The target was a DUF433 domain-containing protein from Cyanophyceae.

Target sequence: MTFITDTPVTWQYLDIDAQNQATIANSRVSVAQLIQEKHAHGWSPEELHFQHPEISLAAIYSALSYYYTYQHQIDAQIAQEQEKIQNLQADLITMRVGHHTADFQQMLQQKRQQQPG

Starting minibinder sequence: SPKWPPASNRPPYALLNRLIPLMHLYVAGRIAADPDASDAEIDRRIRALEQLIEDLRDFIDNSPRPTNDQIVDRVYAWMRQ

Structure prediction before any mutation:
Amino acid sequence: MTFITDTPVTWQYLDIDAQNQATIANSRVSVAQLIQEKHAHGWSPEELHFQHPEISLAAIYSALSYYYTYQHQIDAQIAQEQEKIQNLQADLITMRVGHHTADFQQMLQQKRQQQPG
Amino acid sequence: SPKWPPASNRPPYALLNRLIPLMHLYVAGRIAADPDASDAEIDRRIRALEQLIEDLRDFIDNSPRPTNDQIVDRVYAWMRQ
């Protein structure tokens, strides 16, 4: 399902899938990734190009144009992804029971020696 | 947020690398919570963790558009086993 629009728009330099995930053509870098980097670092489009030398400035500006056209929907997708990541990290930590990572290998060796058969 | 790597170092690798230590802690916690676990059960859990990490790397390497959301979903599916 595409973002809602009554006017057909062609986004040069972008591949947009059925879930409205936009990526730079011939790249695995998404519009969402570029936006998150820009906001986290305060980077200009030229700095984004410097950090992704395989991506032309034209493609970067197309990604920015796409973002600002659908900003509310893209921000919601980014927030949902970030929340899922945070929840997973918390769930992995919550199930941790009293052992540091270095202790993990020692504990596994001890359990194996105690139960050889 | 850390700086994302070049195209050869995809963002899902950055997430996976951050998750791997937490996944190890998760497995250690599950084993410690079952003091009667046999060696076979312990081996199964270690092997499943190792297999998941390799499967995630293979997925990132071979998928045209691997996403962080897909990594999250795969780790949750593994946690439910």

All structures and binding effects here were computed rather than measured, and may be mistaken.

Trial 1 made W4Y and N68P in the starting binder, the first reference for comparison. W4, in a loop, had no stable target contact; N68, in helix 3, lay against target E81 and I85. Relative to the reference, the pair gave a roughly equivalent predicted binder and was not kept. The pose shifted: Y4 reached target R28, P68 retained only E81, and binder A28 left target F104. Gains and losses may have cancelled.

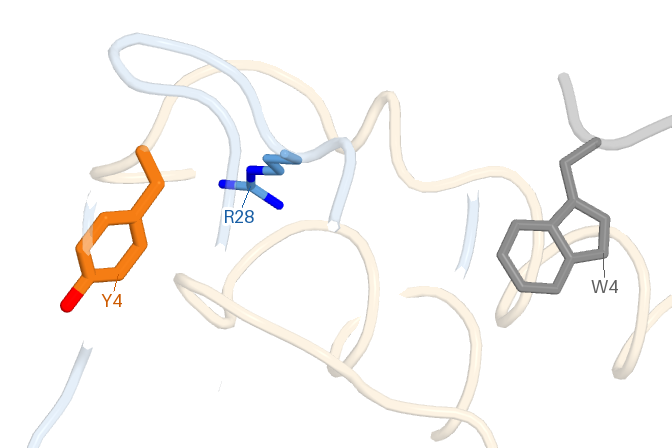
W4Y beside target R28, with the old binder overlaid on the new pose (old side chain gray, new one orange, target residues blue). Here and below, any dashes link polar atoms that lie close in one sampled model; the description keeps to bonds found in a majority of the models.

Trial 2 combined R30Q in helix 1 with D61W in helix 2. R30 grazed target M95, and the D61 backbone hydrogen-bonded to target R28. Following these changes, predicted binding was essentially unaltered, and the reference stood. Q30 had no lasting partner, W61 only brushed R28, and binder R65 stopped packing against target T23. The lost contacts probably contributed little.

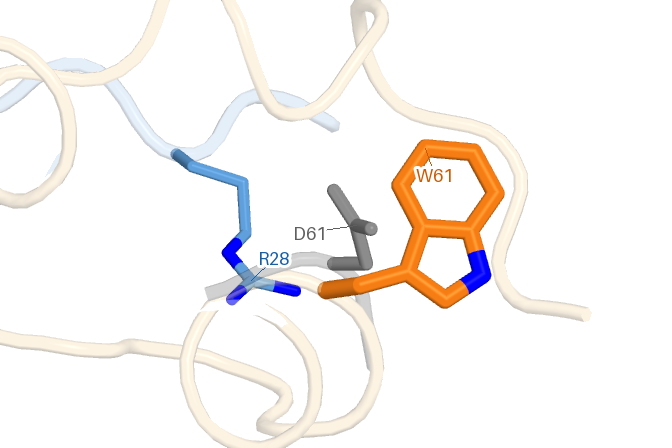
D61W beside target R28.

Trial 3 paired R18K in helix 1 with V75P in helix 3. R18 just reached target Q89, while V75 rested on target L88. The variant showed a large predicted affinity loss and was dropped. It could not be placed reliably on the target, so no new contacts could be read. Proline, which lacks the backbone NH a helix relies on, may have disrupted helix 3, although neither change was tested alone.

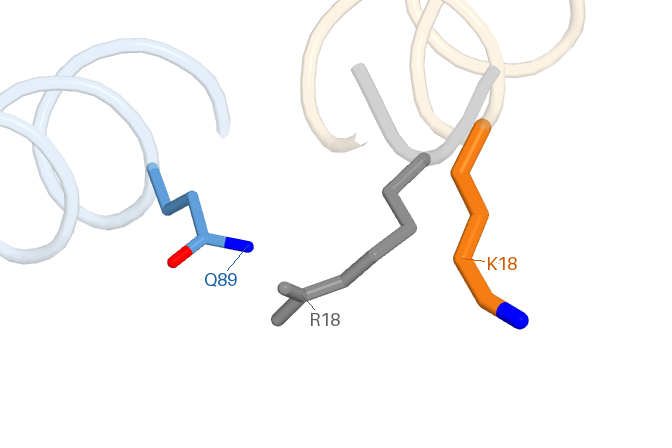
R18K near target Q89, with the variant overlaid on the earlier design's pose.

Trial 4 introduced V27E in helix 1 and P66V in the loop before helix 3. V27 packed against target F104, and P66 against target R28. Predicted binding stayed about where it was, as did the reference. E27 only skimmed F104, V66 held no steady contact, and binder R65 lost its salt bridge to target D15. Other binder residues around F104 and R28 may have been enough to hold both.

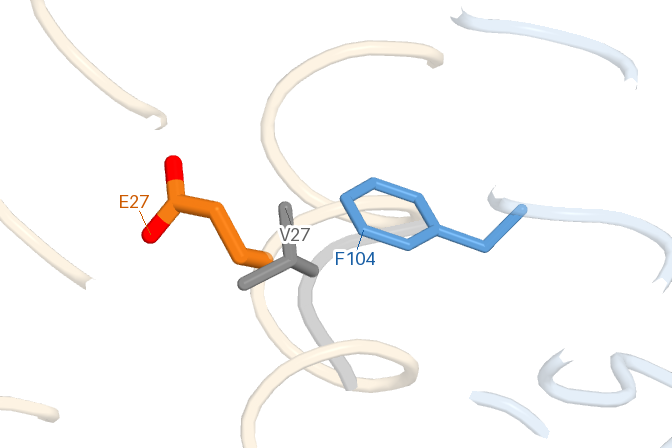
V27E beside target F104.

Trial 5 tested N68L, at the helix 3 position facing target E81 and I85. Relative to the reference, N68L made a better predicted binder, which became the new reference. L68 touched the same residues, so the benefit likely came from the kind of contact. Leucine offers a nonpolar surface to I85 and the methylene groups of E81, without the cost of stripping water from an amide.

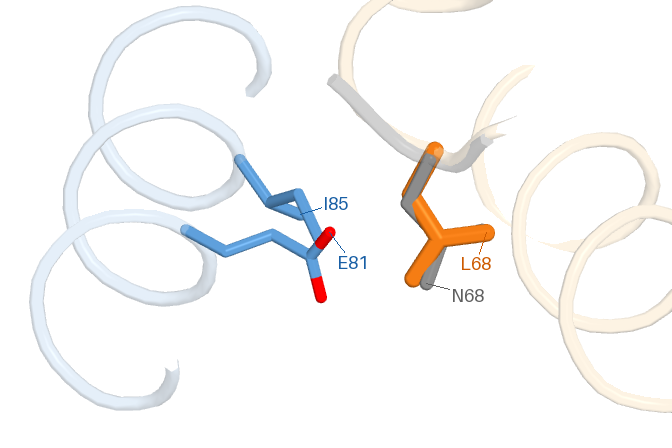
N68L with target E81 and I85.

Trial 6 made L15M and I31L, both in helix 1. L15 sat on target I85, and I31 on target M107. Following these changes, predicted binding was sharply reduced, and both were discarded. M15 still met I85, but L31 switched to target F104 and the pose moved. The binder gained contacts with target R96 and a backbone bond to target R28, while its S8 and N9 left R28 and its H24 left F104. Side-chain shape seemed to matter even among hydrophobic residues, though the responsible change was not isolated.

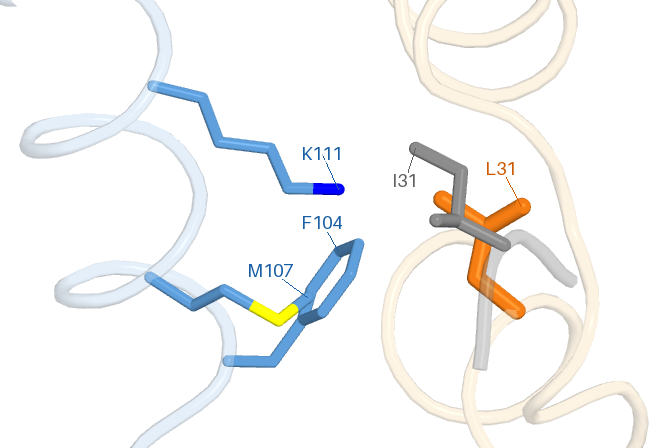
I31L with target F104, M107 and K111.

Trial 7 tested R18Q in helix 1, where the arginine lightly touched target I85 and Q89. The variant came out near parity in predicted affinity and was not adopted. Q18 grazed Q89, and the backbone of binder D61 picked up a hydrogen bond to target R28. The positive charge at this peripheral position appeared dispensable.

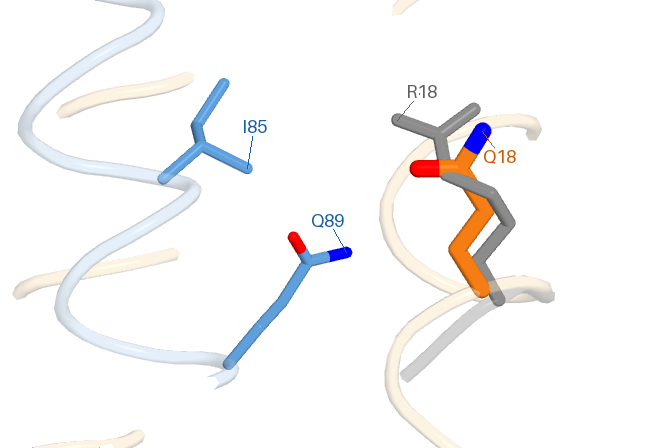
R18Q near target I85 and Q89.

Trial 8 combined P12F in helix 1 with D69S in helix 3. P12 had no consistent target partner; D69 lay against target K84 and formed a salt bridge with it. Predicted binding went up, and both changes entered the reference. S69 stayed against K84 with a hydrogen bond, while F12 also lacked a steady partner. Binder A7 gained target H52, and binder S8 and P64 lost contacts with target R28. Removing proline may have eased helix 1, or a compact hydroxyl may have suited K84; the trial could not separate these.

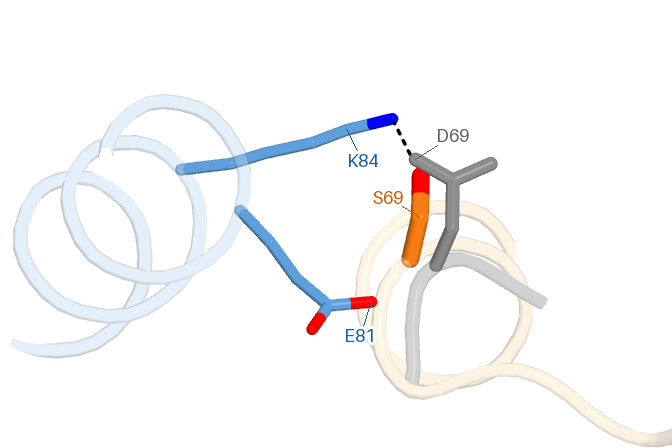
D69S with target E81 and K84.

Trial 9 introduced Y26R and A33V in helix 1. Y26 covered target L92 and M95, and A33 just reached target V97. Relative to the reference, the result was a comparable predicted binder, and it was set aside. R26 hydrogen-bonded to the backbone of target D91, V33 had no stable contact, and binder L25 left target R96. The new polar bond may have compensated for the lost aromatic packing.

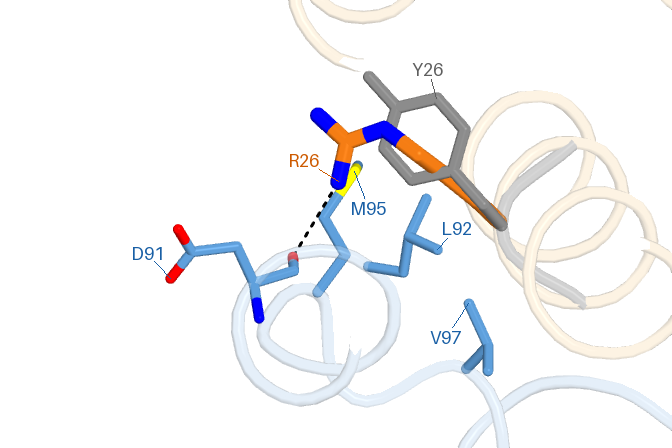
Y26R with target D91, L92, M95 and V97, the old binder overlaid on the new pose.

Trial 10 paired A7H in helix 1 with V72Y in helix 3. A7 touched target H52 and bonded through its backbone to target Q33; V72 nestled among target K84, I85 and L88. Following these changes, predicted binding was greatly reduced, and neither was kept. H7 met target H52 and P53 but lost the Q33 bond. Y72 kept the same neighbours, yet K84 lost its hydrogen bond with binder S69 and its salt bridge with binder D73. The bulky ring plausibly displaced K84, though H7 may have shared the blame.

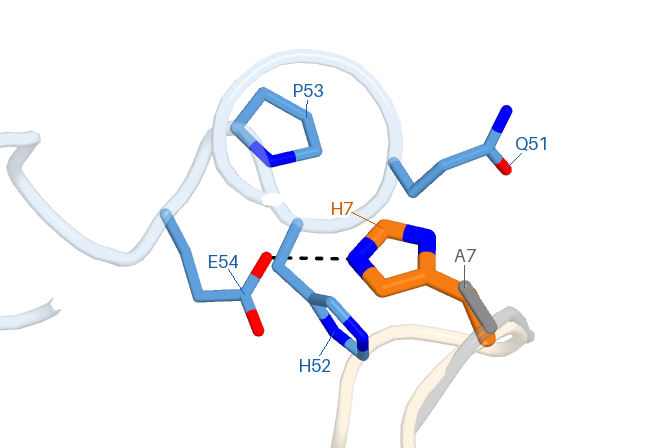
A7H with target Q51, H52, P53 and E54, the old binder overlaid on the new pose.

Trial 11 made W4S in the N-terminal loop and L15I in helix 1. In this reference W4 lay against target R28, and L15 against target I85. The variant showed a large predicted affinity loss and was rejected. S4 made no lasting contact, whereas I15 still met I85. Losing an aromatic face against arginine was one likely cost, and placing β-branched isoleucine in the helix could have been another.

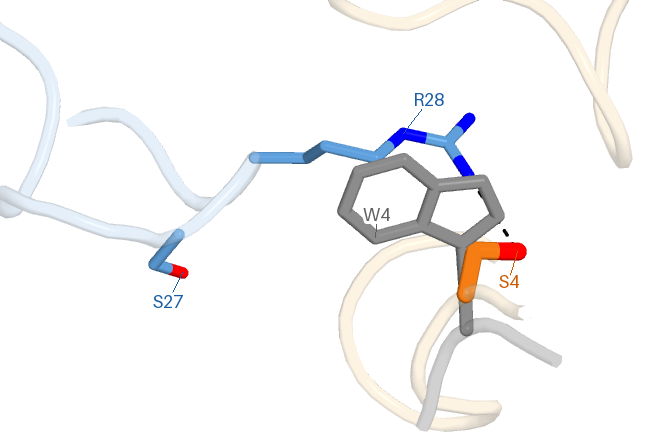
W4S near target S27 and R28.

Trial 12 tested Y76R in helix 3. Y76 packed against target L88 and D91 and hydrogen-bonded to D91 and the target backbone at N87 and L88. Predicted binding held roughly level, so tyrosine remained. R76 kept the N87 bond and L88 packing and formed a salt bridge with D91, while binder R65 bonded to the backbone of target S27. Arginine's long stem and charged tip apparently stood in for the ring and hydroxyl.

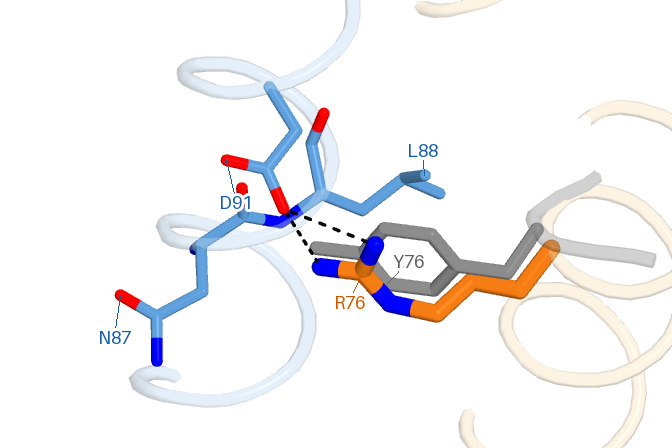
Y76R with target N87, L88 and D91.

Trial 13 tested V75I in helix 3, where valine touched target L88 and L92. Relative to the reference, V75I made a similar predicted binder and was not carried forward. I75 retained only L88, and binder L19 gained target Q89. The site seemed to accommodate an extra carbon without profiting from it.

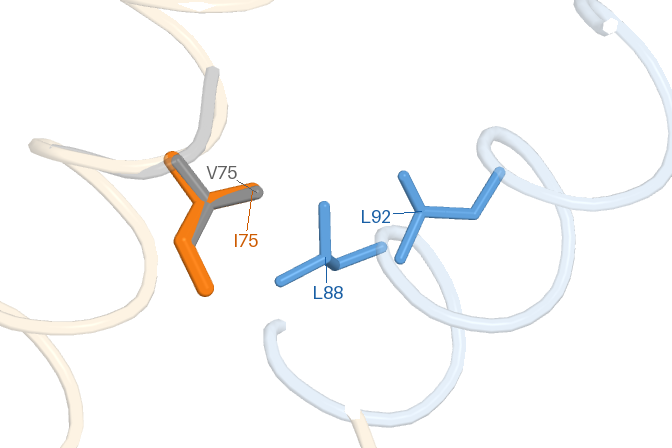
V75I with target L88 and L92, the old binder overlaid on the new pose.

Trial 14 combined W4Y in the loop with P11M in helix 1. W4 rested on target R28, and P11 on target Q33. Following these changes, predicted binding was enhanced, and the variant became the reference. Y4 kept R28, while M11 spanned target Q33 and Q36. Binder S8, R65 and L68 gained hydrogen bonds to target R28, T23 and E81, respectively, although binder A7 lost its bond to Q33 and R65 its salt bridge to target D15. Methionine's longer reach may have helped, but neither change could be credited alone.

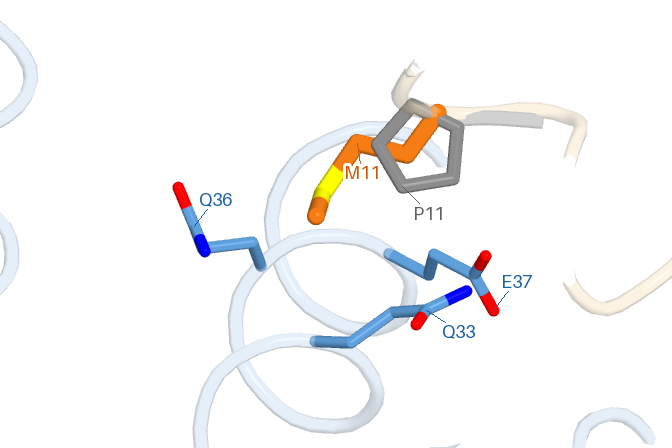
P11M with target Q33, Q36 and E37, the old binder overlaid on the new pose.

Trial 15 paired A33V in helix 1 with L68A in helix 3. A33 brushed target V97; L68 packed against target E81 and I85 and bonded to E81 through its backbone. The variant was near parity in predicted affinity, leaving the reference in place. V33 still only brushed V97, and A68 kept the packing without the bond. Alanine's adequacy suggested that nonpolar character mattered more than size at position 68.

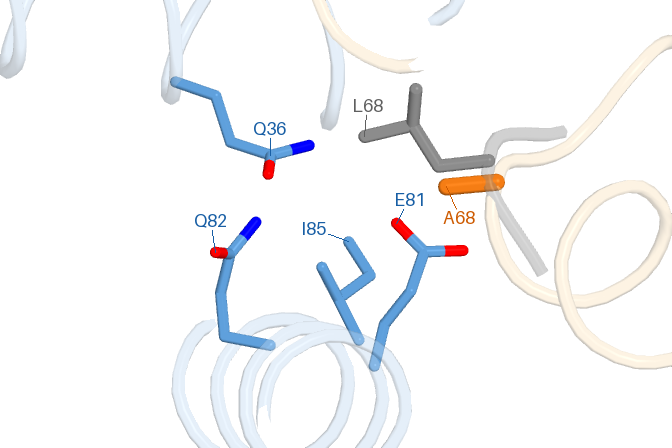
L68A with target Q36, E81, Q82 and I85.

Trial 16 tested R10H in helix 1, where arginine made glancing contact with target W43 and Q51. Predicted binding hardly moved, and the change was not retained. H10 had no regular partner, while binder D43 formed a salt bridge with target R112 elsewhere. Position 10 probably carried little of the interface.

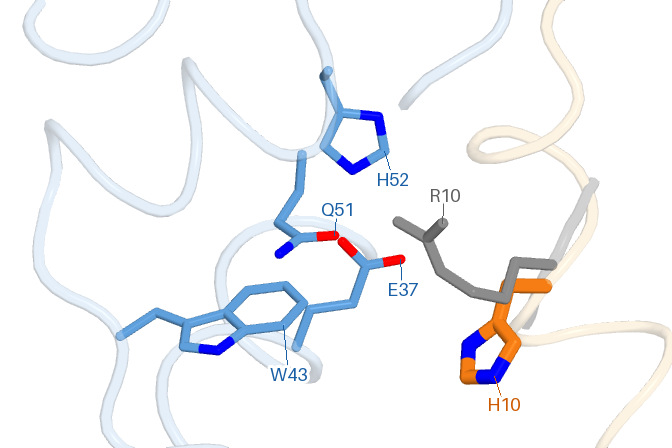
R10H near target E37, W43, Q51 and H52.

Trial 17 introduced P5S in the N-terminal loop and M11W in helix 1. P5 lay on target E54, and M11 on target Q33 and Q36. Relative to the reference, the pair made a poorer predicted binder and was dropped. S5 hydrogen-bonded to E54, W11 added target E37, and binder F12 reached target R28, but binder L68 lost its bond to target E81. The contacts did not clearly explain the decline; a looser loop or an oversized indole were possibilities.

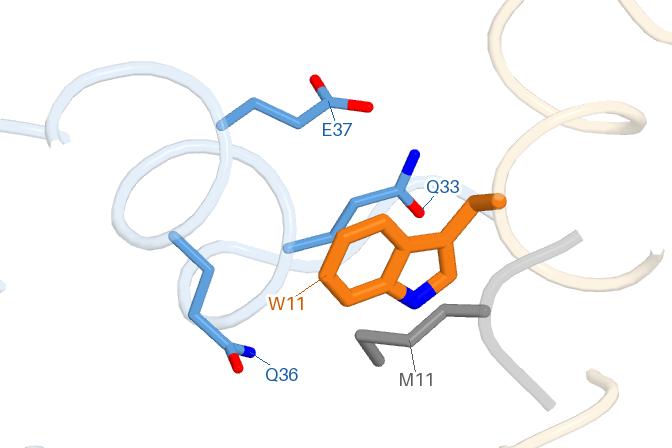
M11W with target Q33, Q36 and E37.

Trial 18 made S8P and A33L in helix 1. S8 touched and hydrogen-bonded to target R28, and its backbone bonded to target Q33; A33 skimmed target V97. Following these changes, predicted binding was reduced, and the reference stood. L33 settled against V97, but P8 kept only the Q33 bond. Binder Y4 and P5 came away from target R28 and E54, although binder D61 gained a backbone bond to R28. Replacing the hydroxyl with a rigid ring may have unseated the N-terminal segment.

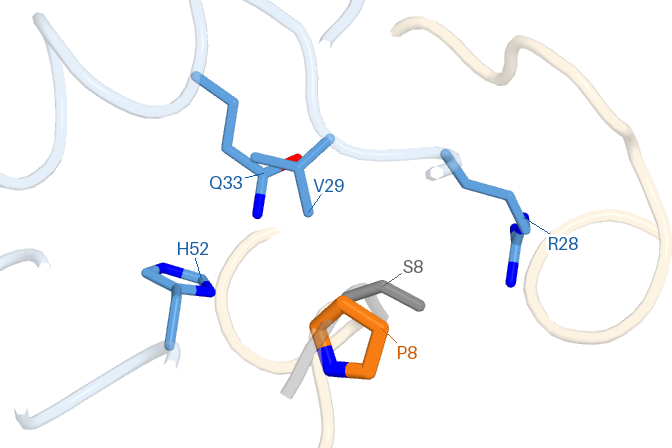
S8P with target R28, V29, Q33 and H52.

Trial 19 combined Y4E in the loop with A28Y in helix 1. Y4 packed against target R28, and binder A28 against target F104. The variant showed a predicted affinity loss and was not kept. Y28 stayed on F104, joined by binder I31 and I46, and binder D61 gained a backbone bond to R28. However, E4 found no stable partner, and binder P5 and S8 lost their E54 packing and R28 hydrogen bond on the target. As in trial 11, removing the ring was a plausible cause, and an opposite charge seemed no substitute.

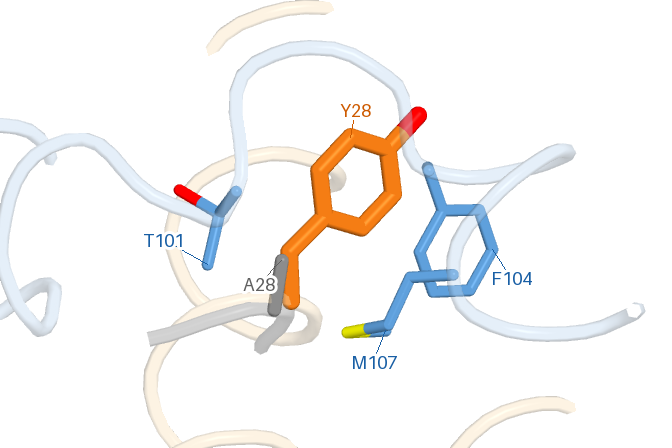
A28Y with target T101, F104 and M107.

The best design overall came from trial 14 and carried W4Y, P11M, P12F, N68L and D69S. It was predicted to bind far better than the starting design, with a confidently modelled interface.

Final sequence: SPKYPPASNRMFYALLNRLIPLMHLYVAGRIAADPDASDAEIDRRIRALEQLIEDLRDFIDNSPRPTLSQIVDRVYAWMRQ

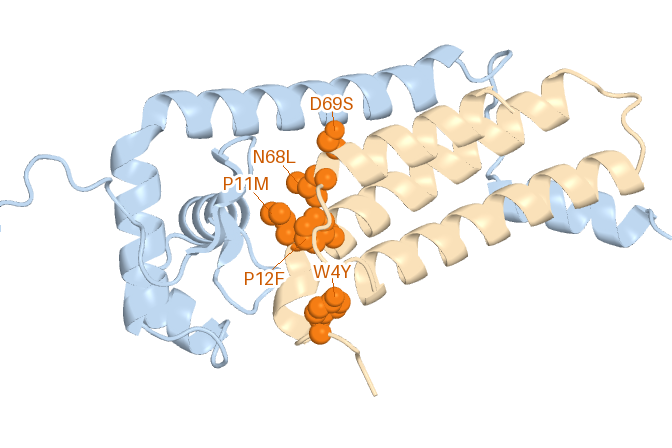
The whole final complex, with the target pale blue, the binder pale orange and side chains differing from the start as orange spheres.

The predictions favored a nonpolar binder face along the target's helices. Binder L15, L19, L22, M23, Y26, L68, V72, V75 and M79 covered the stretch bearing target I85, L88 and L92, while binder H24, V27, A28, I31, I42 and I46 met target F104, M107, L108 and K111. The only gain traced to a single change was leucine for asparagine at binder position 68, where alanine later appeared adequate too. Polar contacts bordered this face: binder S69 and D73 held target K84, and either tyrosine or arginine at 76 served target N87 and D91.

Around target R28, Q33 and Q36, the favored binder had an aromatic residue at 4, proline at 5, serine at 8 and methionine at 11, all inferred from paired changes. Binder positions 10, 18 and 30 tolerated the polar replacements Q or H, and 26 and 27 even accepted charged ones, without predicted gain. Also on paired evidence, the predictions argued against proline at 8 or 75, bulky rings at 11 or 72, reshaping L15 or I31, and removing the ring at 4.